Side-chain changes in a nanobody designed against a pathogenicity locus protein

The target is a pathogenicity locus protein, possibly a single domain of it. Its site combines helical segments with adjoining loops and offers exposed backbone, charged groups and nonpolar surface. All structures and binding effects described here are computed, and none has been measured.

Target sequence: MKRKIELKDLYSVGEATLRDFALLGIKTVSQLKKKNARSLYVKLSKIIGQKLDPCVEDVFSAAIAQARNPALPKEQRNWWYWSKIRKLRKF

Starting nanobody sequence: QVQLVESGGGLVQAGGSLRLSCAVSGRTLSRYAVGWFRQAPGKEREFVATIKWSDGKTLYADSVKGRFTISRDTAKNMVFLQMNSLKIEDTALYYCAVTFGDNLGALTPEEAYLYWGQGTQVTVSS

Nanobody positions are numbered sequentially along the chain rather than by an antibody scheme. Mutations are always in the binder, and the starting design serves as the current lead until a candidate improves on it.

The first candidate changes R to G at position 31 and Y to F at position 32, both in CDR1, and likely loses heavily on binding against the current lead. Binder R31 forms a salt bridge with target D20, while Y32 rests against target D53 and hydrogen-bonds to it. The mutations remove the charge and the hydroxyl, plausibly costing both polar links, and the candidate cannot be placed reliably on the target.

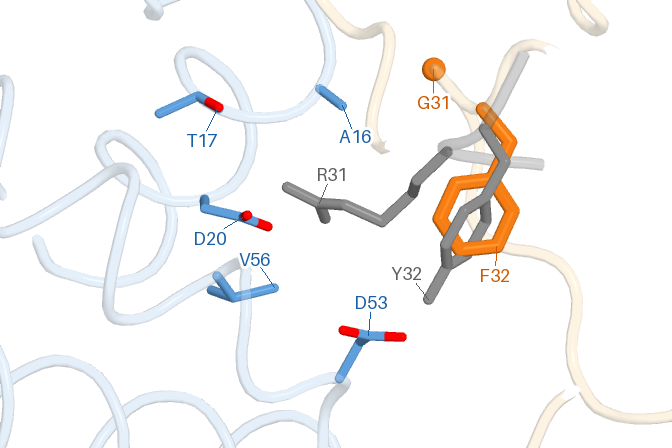
R to G at position 31 and Y to F at position 32 near target D20 and D53, with old side chains gray, new ones orange and target residues blue. Each close-up shows one of several predicted models, with close polar atoms joined by dashes; the text counts only contacts that most of the models share.

Introducing Y to W at position 32 and D to E at position 102, in CDR3, produces a predicted loss in binding. Binder W32 only grazes target D53 and C55, without the tyrosine's hydrogen bond. E102 keeps the aspartate's bonds to target G14, A16 and T17 and adds the E15 backbone, while binder R31 gains a bond to T17. These additions apparently fail to offset the weakened D53 contact.

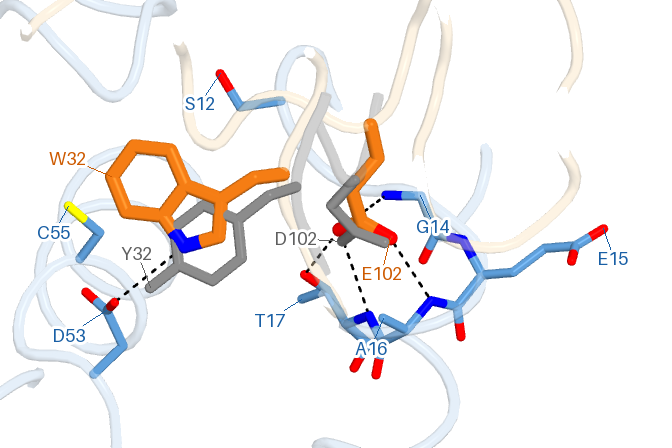
Y to W at position 32 and D to E at position 102, with target G14 to T17, D53 and C55.

Following L to G at position 114 and Y to V at position 115, both in CDR3, predicted affinity decreases. In the lead, binder L114 lies against target C55 and W79, and Y115 has no persistent contact. The candidate's pose is uncertain, but glycine would leave that nonpolar patch less covered.

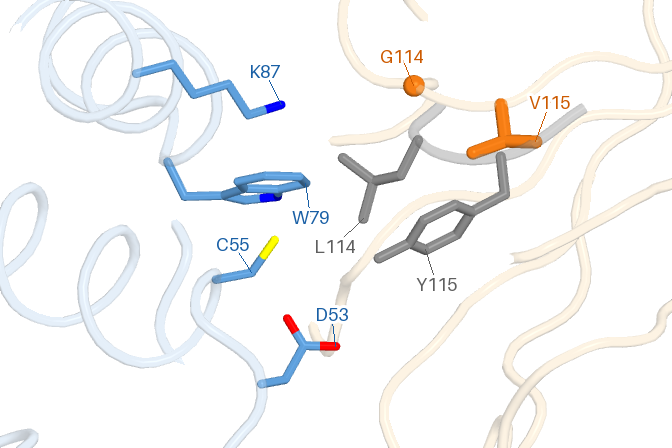
L to G at position 114 and Y to V at position 115, with target D53, C55 and W79.

Changing Y to N at position 32 and T to Q at position 99, in CDR3, is expected to disfavor binding. Neither new residue holds a contact, whereas binder Y32 engages target D53 and T99 brushes target W79. Binder D102 also loses its bonds to the target G14 and T17 backbone. Asparagine can donate a hydrogen bond but may be too short to replace tyrosine.

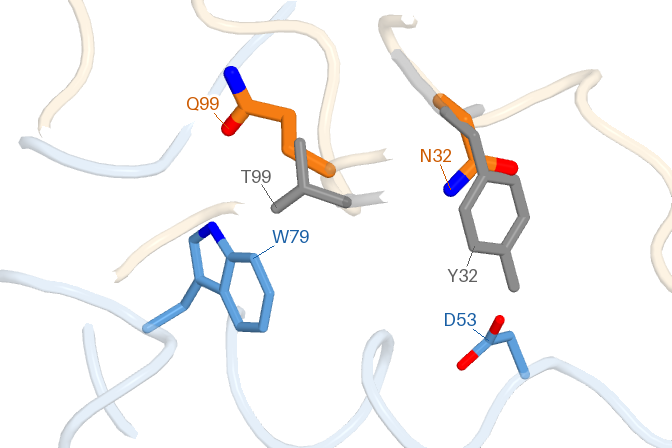
Y to N at position 32 and T to Q at position 99, with target D53 and W79.

Against the current lead, Y to G at position 32 with T to V at position 99 likely loses by a wide margin. No dependable pose emerges. Glycine removes both the ring and the hydroxyl that meet target D53, probably a greater disturbance than valine's change beside target W79.

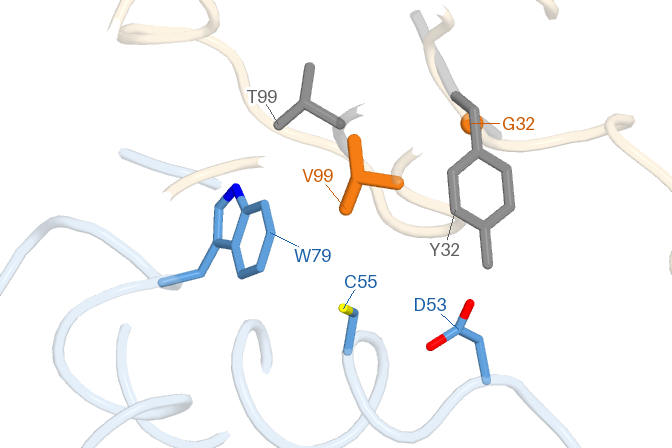
Y to G at position 32 and T to V at position 99, with target D53, C55 and W79.

In CDR3, N to I at position 103 and A to L at position 112 produce a large predicted loss in binding. Binder N103 sits against target S12, and A112 fits against target W79 and W80. Isoleucine removes a polar amide and leucine may crowd the tryptophans, though the modelled complex is too uncertain to confirm either explanation.

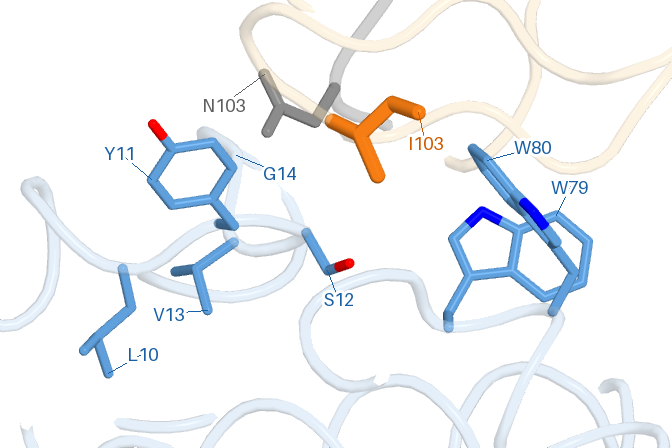
N to I at position 103, with target L10 to G14, W79 and W80.

After D to F at position 102 and L to M at position 114, predicted affinity increases. Binder F102 gives up the aspartate's hydrogen bonds and instead lies across target S12, G14 and W79, while M114 keeps the leucine's contacts with C55 and W79. Elsewhere, binder R27 settles against target D53, R31 reaches target V56, and Y115 gains a hydrogen bond to D53. Closer packing across the site may outweigh the lost bonds, although neither mutation can be credited alone. This candidate becomes the current lead, carrying both mutations forward.

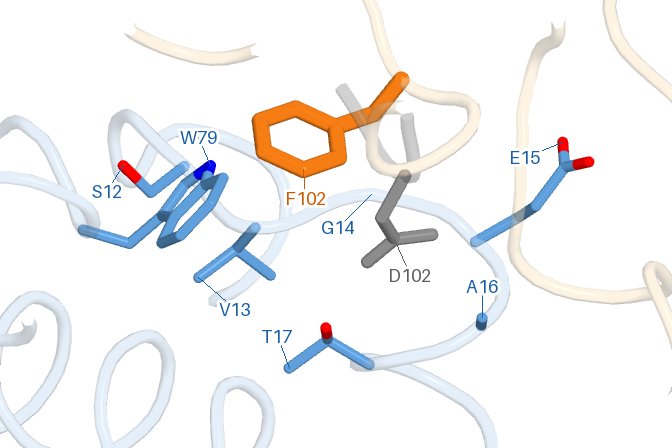
D to F at position 102, with target S12 to T17 and W79.

Changing F to G at position 100 and F to Q at position 102 is expected to disfavor binding strongly. Binder F100 covers the nonpolar patch of target C55, V56, V59 and W79, with F102 alongside. The candidate has no reliable placement, plausibly because glycine leaves this patch bare.

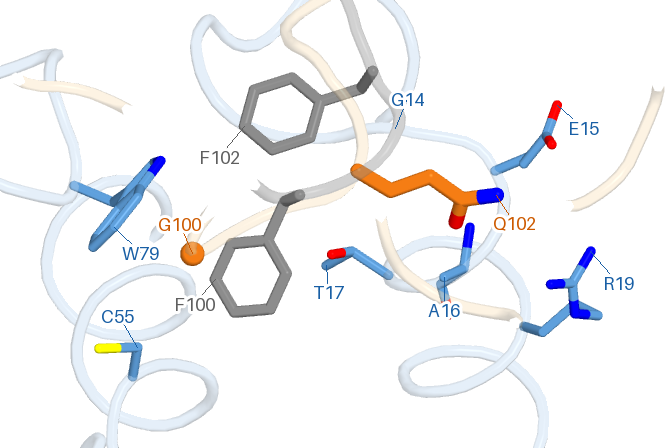
F to G at position 100 and F to Q at position 102, laid onto the earlier design's pose, with target G14 to T17, C55 and W79.

The pairing of R to Y at position 27, in CDR1, and Y to F at position 115 likely loses heavily to the current lead. Binder R27 forms a salt bridge with target D53, and Y115 hydrogen-bonds to the same aspartate. The pose becomes uncertain, consistent with that carboxylate losing both a positive partner and a hydroxyl donor.

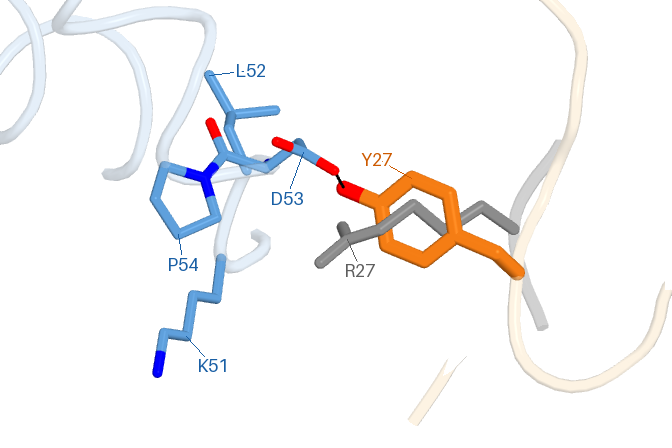
R to Y at position 27, with target K51 to P54.

Introduced into the current lead, F to M at position 100 and L to I at position 104 produce a predicted loss in binding. Binder M100 retains target C55 and W79 but misses V56 and V59, and F102 slips off target S12. Neither residue at position 104 makes a steady contact, so any effect of the branched isoleucine is probably indirect, through loop shape.

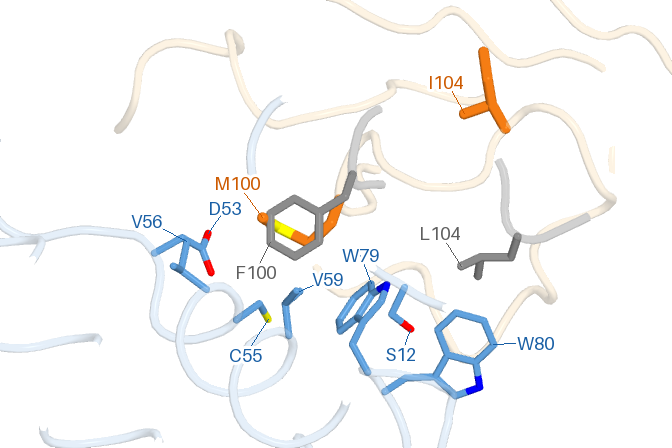
F to M at position 100 and L to I at position 104, with target S12, C55, V56, V59 and W79.

With R to K at position 27 and G to N at position 105, in CDR3, predicted affinity falls sharply, and the binder's position is unresolved. Lysine keeps the charge but lacks the flat guanidinium group of arginine, which may suit target D53 better. Binder G105 has no lasting target contact, but replacing it could restrict the loop backbone.

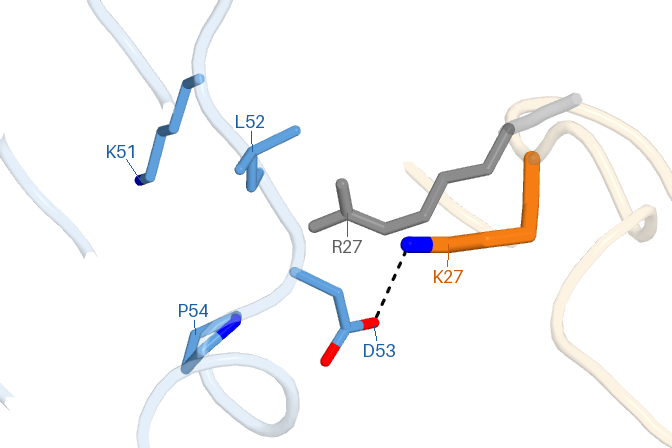
R to K at position 27, with target K51 to P54.

Changing E to W at position 111 and A to Y at position 112, both in CDR3, is expected to disfavor binding markedly. In the lead, both binder residues touch target W80, and E111 forms a salt bridge with target K84. No trustworthy pose results, perhaps because the bulky rings crowd W80 while the charge pairing disappears.

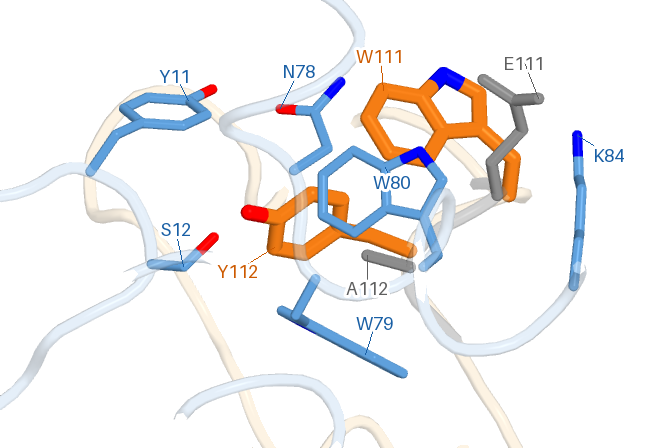
E to W at position 111 and A to Y at position 112, laid onto the earlier design's pose, with target W79, W80 and K84.

Against the current lead, R to E at position 31 with Y to F at position 32 likely loses badly. Binder R31 lies against target A16 and V56 and pairs with D20, which glutamate would be expected to repel. F32 again lacks the hydroxyl for target D53. As in the first candidate, the pose is unreliable and the effects cannot be separated.

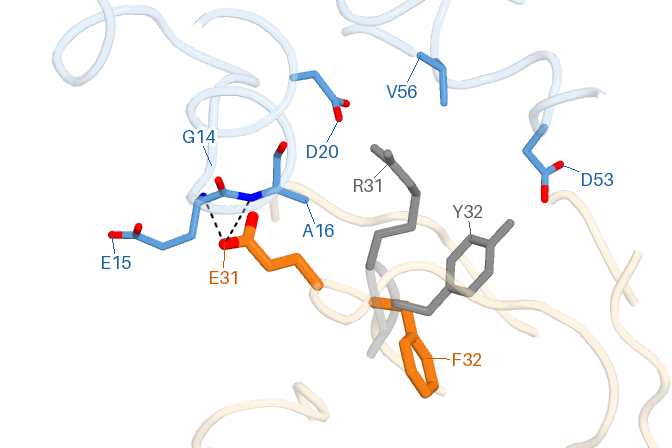
R to E at position 31 and Y to F at position 32, with target A16, D20, D53 and V56.

Introducing F to M at position 100 and F to S at position 102 produces a predicted gain in binding. This time binder M100 spans target C55, V56, V59 and W79, as the phenylalanine does. S102 keeps the contact with target S12 but releases G14 and W79, while binder N103 moves against S12 and hydrogen-bonds to the target L10 and S12 backbone. The small serine may let CDR3 settle closer to this target loop. Since the same methionine features in a predicted loss when paired with I104, its value appears to depend on its neighbors. This candidate becomes the current lead, with M100, S102 and M114.

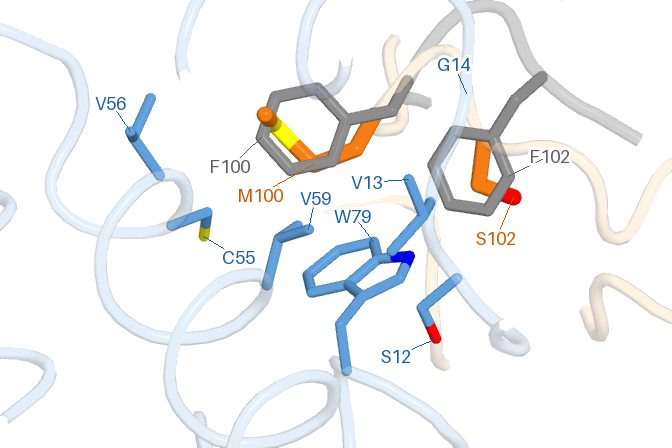
F to M at position 100 and F to S at position 102, with target S12 to G14, C55, V56, V59 and W79.

Following M to F at position 100 and G to F at position 101, predicted affinity decreases steeply. Binder F100 covers the same patch as methionine and adds a backbone hydrogen bond to target W79, but F101 finds no stable contact where glycine skims target G14. Binder N103 no longer rests against target S12, E111 loses its salt bridge to K84, and Y115 loses its bond to D53. Such scattered losses suggest that the added bulk shifts CDR3.

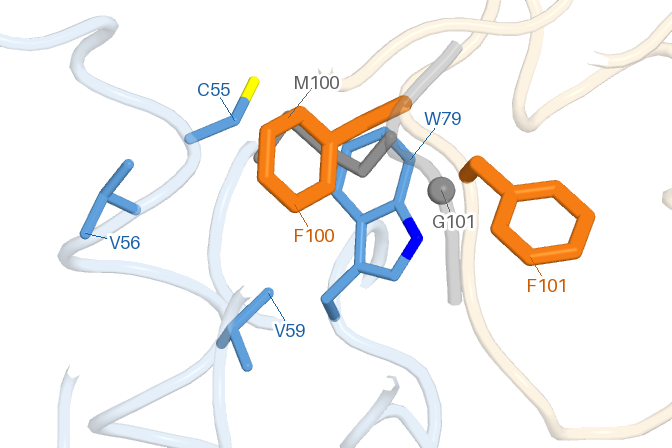
M to F at position 100 and G to F at position 101, with target C55, V56, V59 and W79.

Changing Y to R at position 32 and E to S at position 111 is expected to disfavor binding strongly. Arginine could in principle pair with target D53, but it replaces the tyrosine's packing and hydrogen bond there. Serine cannot reproduce the salt bridge from binder E111 to target K84 and offers less surface to W80. The resulting complex is poorly defined.

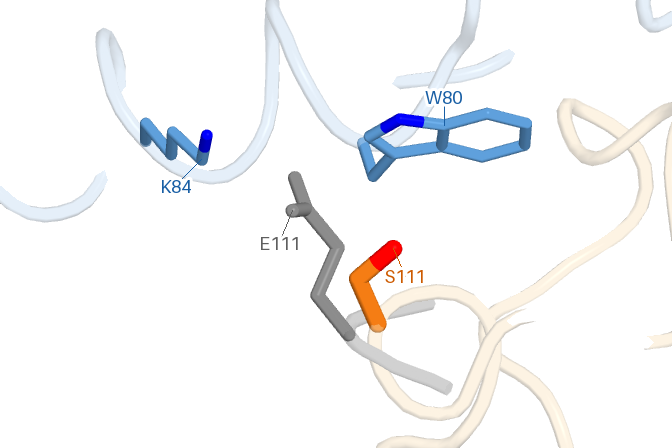
E to S at position 111, laid onto the earlier design's pose, with target W80 and K84.

The combination of K to R at position 52, in CDR2, and M to F at position 100 likely loses to the current lead. Binder F100 preserves the methionine's contacts, but R52 does not retain the lysine's salt bridge with target E15. Binder Y32 and S102 also stop nestling against target D53 and S12, respectively. These losses apparently outweigh the relief of binder D55 no longer lying near the like-charged E15.

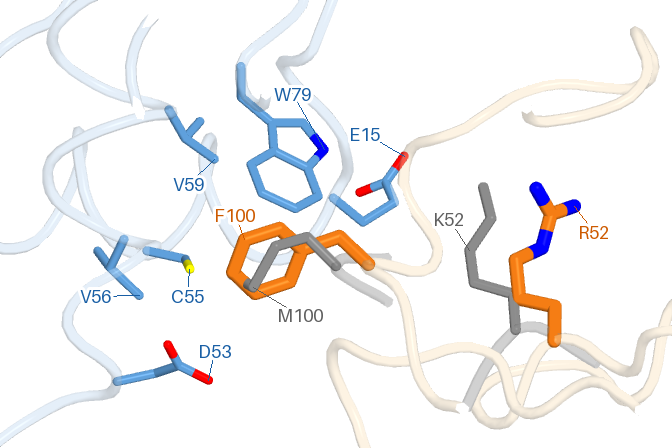
K to R at position 52 and M to F at position 100, with target E15, C55, V56, V59 and W79.

Introduced into the current lead, G to L at position 101 and Y to R at position 115 produce a large predicted loss in binding, with no credible pose. Leucine adds bulk where binder G101 passes target G14, possibly disturbing the loop as suggested for phenylalanine. Arginine complements the charge of target D53 but may not reproduce the packing and hydrogen bond of binder Y115.

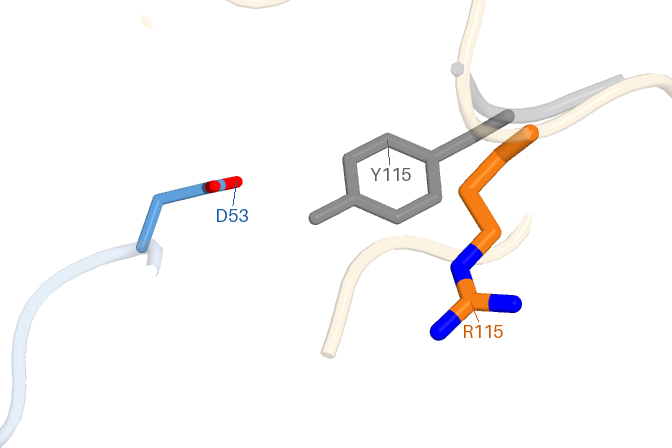
Y to R at position 115, laid onto the earlier design's pose, with target D53.

The best design overall carries F to M at position 100, D to S at position 102 and L to M at position 114. Its interface is modelled with confidence, and it is predicted to bind far better than the starting nanobody.

Final sequence: QVQLVESGGGLVQAGGSLRLSCAVSGRTLSRYAVGWFRQAPGKEREFVATIKWSDGKTLYADSVKGRFTISRDTAKNMVFLQMNSLKIEDTALYYCAVTMGSNLGALTPEEAYMYWGQGTQVTVSS

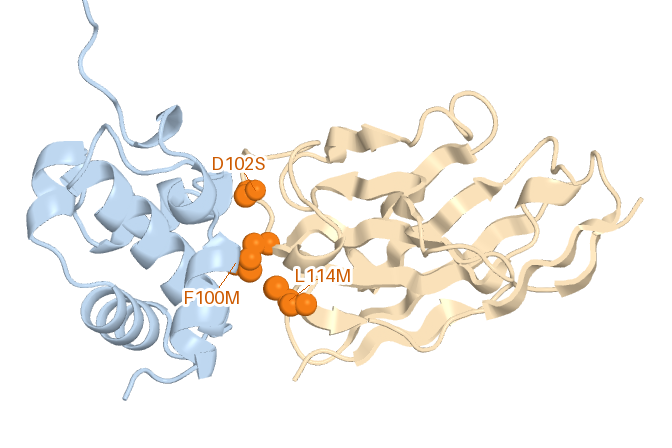
The whole final complex, with the target pale blue, the binder pale orange and side chains that differ from the start as orange spheres.

Because every candidate pairs mutations, preferences at single positions remain inferences. The predictions favor nonpolar cover for target C55, V56, V59 and W79, supplied by binder M100 and M114, with phenylalanine also fitting at position 100. Around this patch they favor matched polar partners: binder R27, Y32 and Y115 for target D53, R31 for D20, K52 for E15, and E111 for K84. Binder P109, E111 and a small A112 lie against target W80. At the target loop from L10 to V13, the favored arrangement has serine at binder position 102, N103 bonding to the backbone, and L104 against target Y11, S12 and W80.

The predictions argue against bulk at binder positions 101 and 112, glycine at 100 or 114, replacement of the tyrosines at 32 and 115, and loss of the charge pairs. Even exchanges between lysine and arginine, at positions 27 and 52, appear only in candidates predicted to bind less well.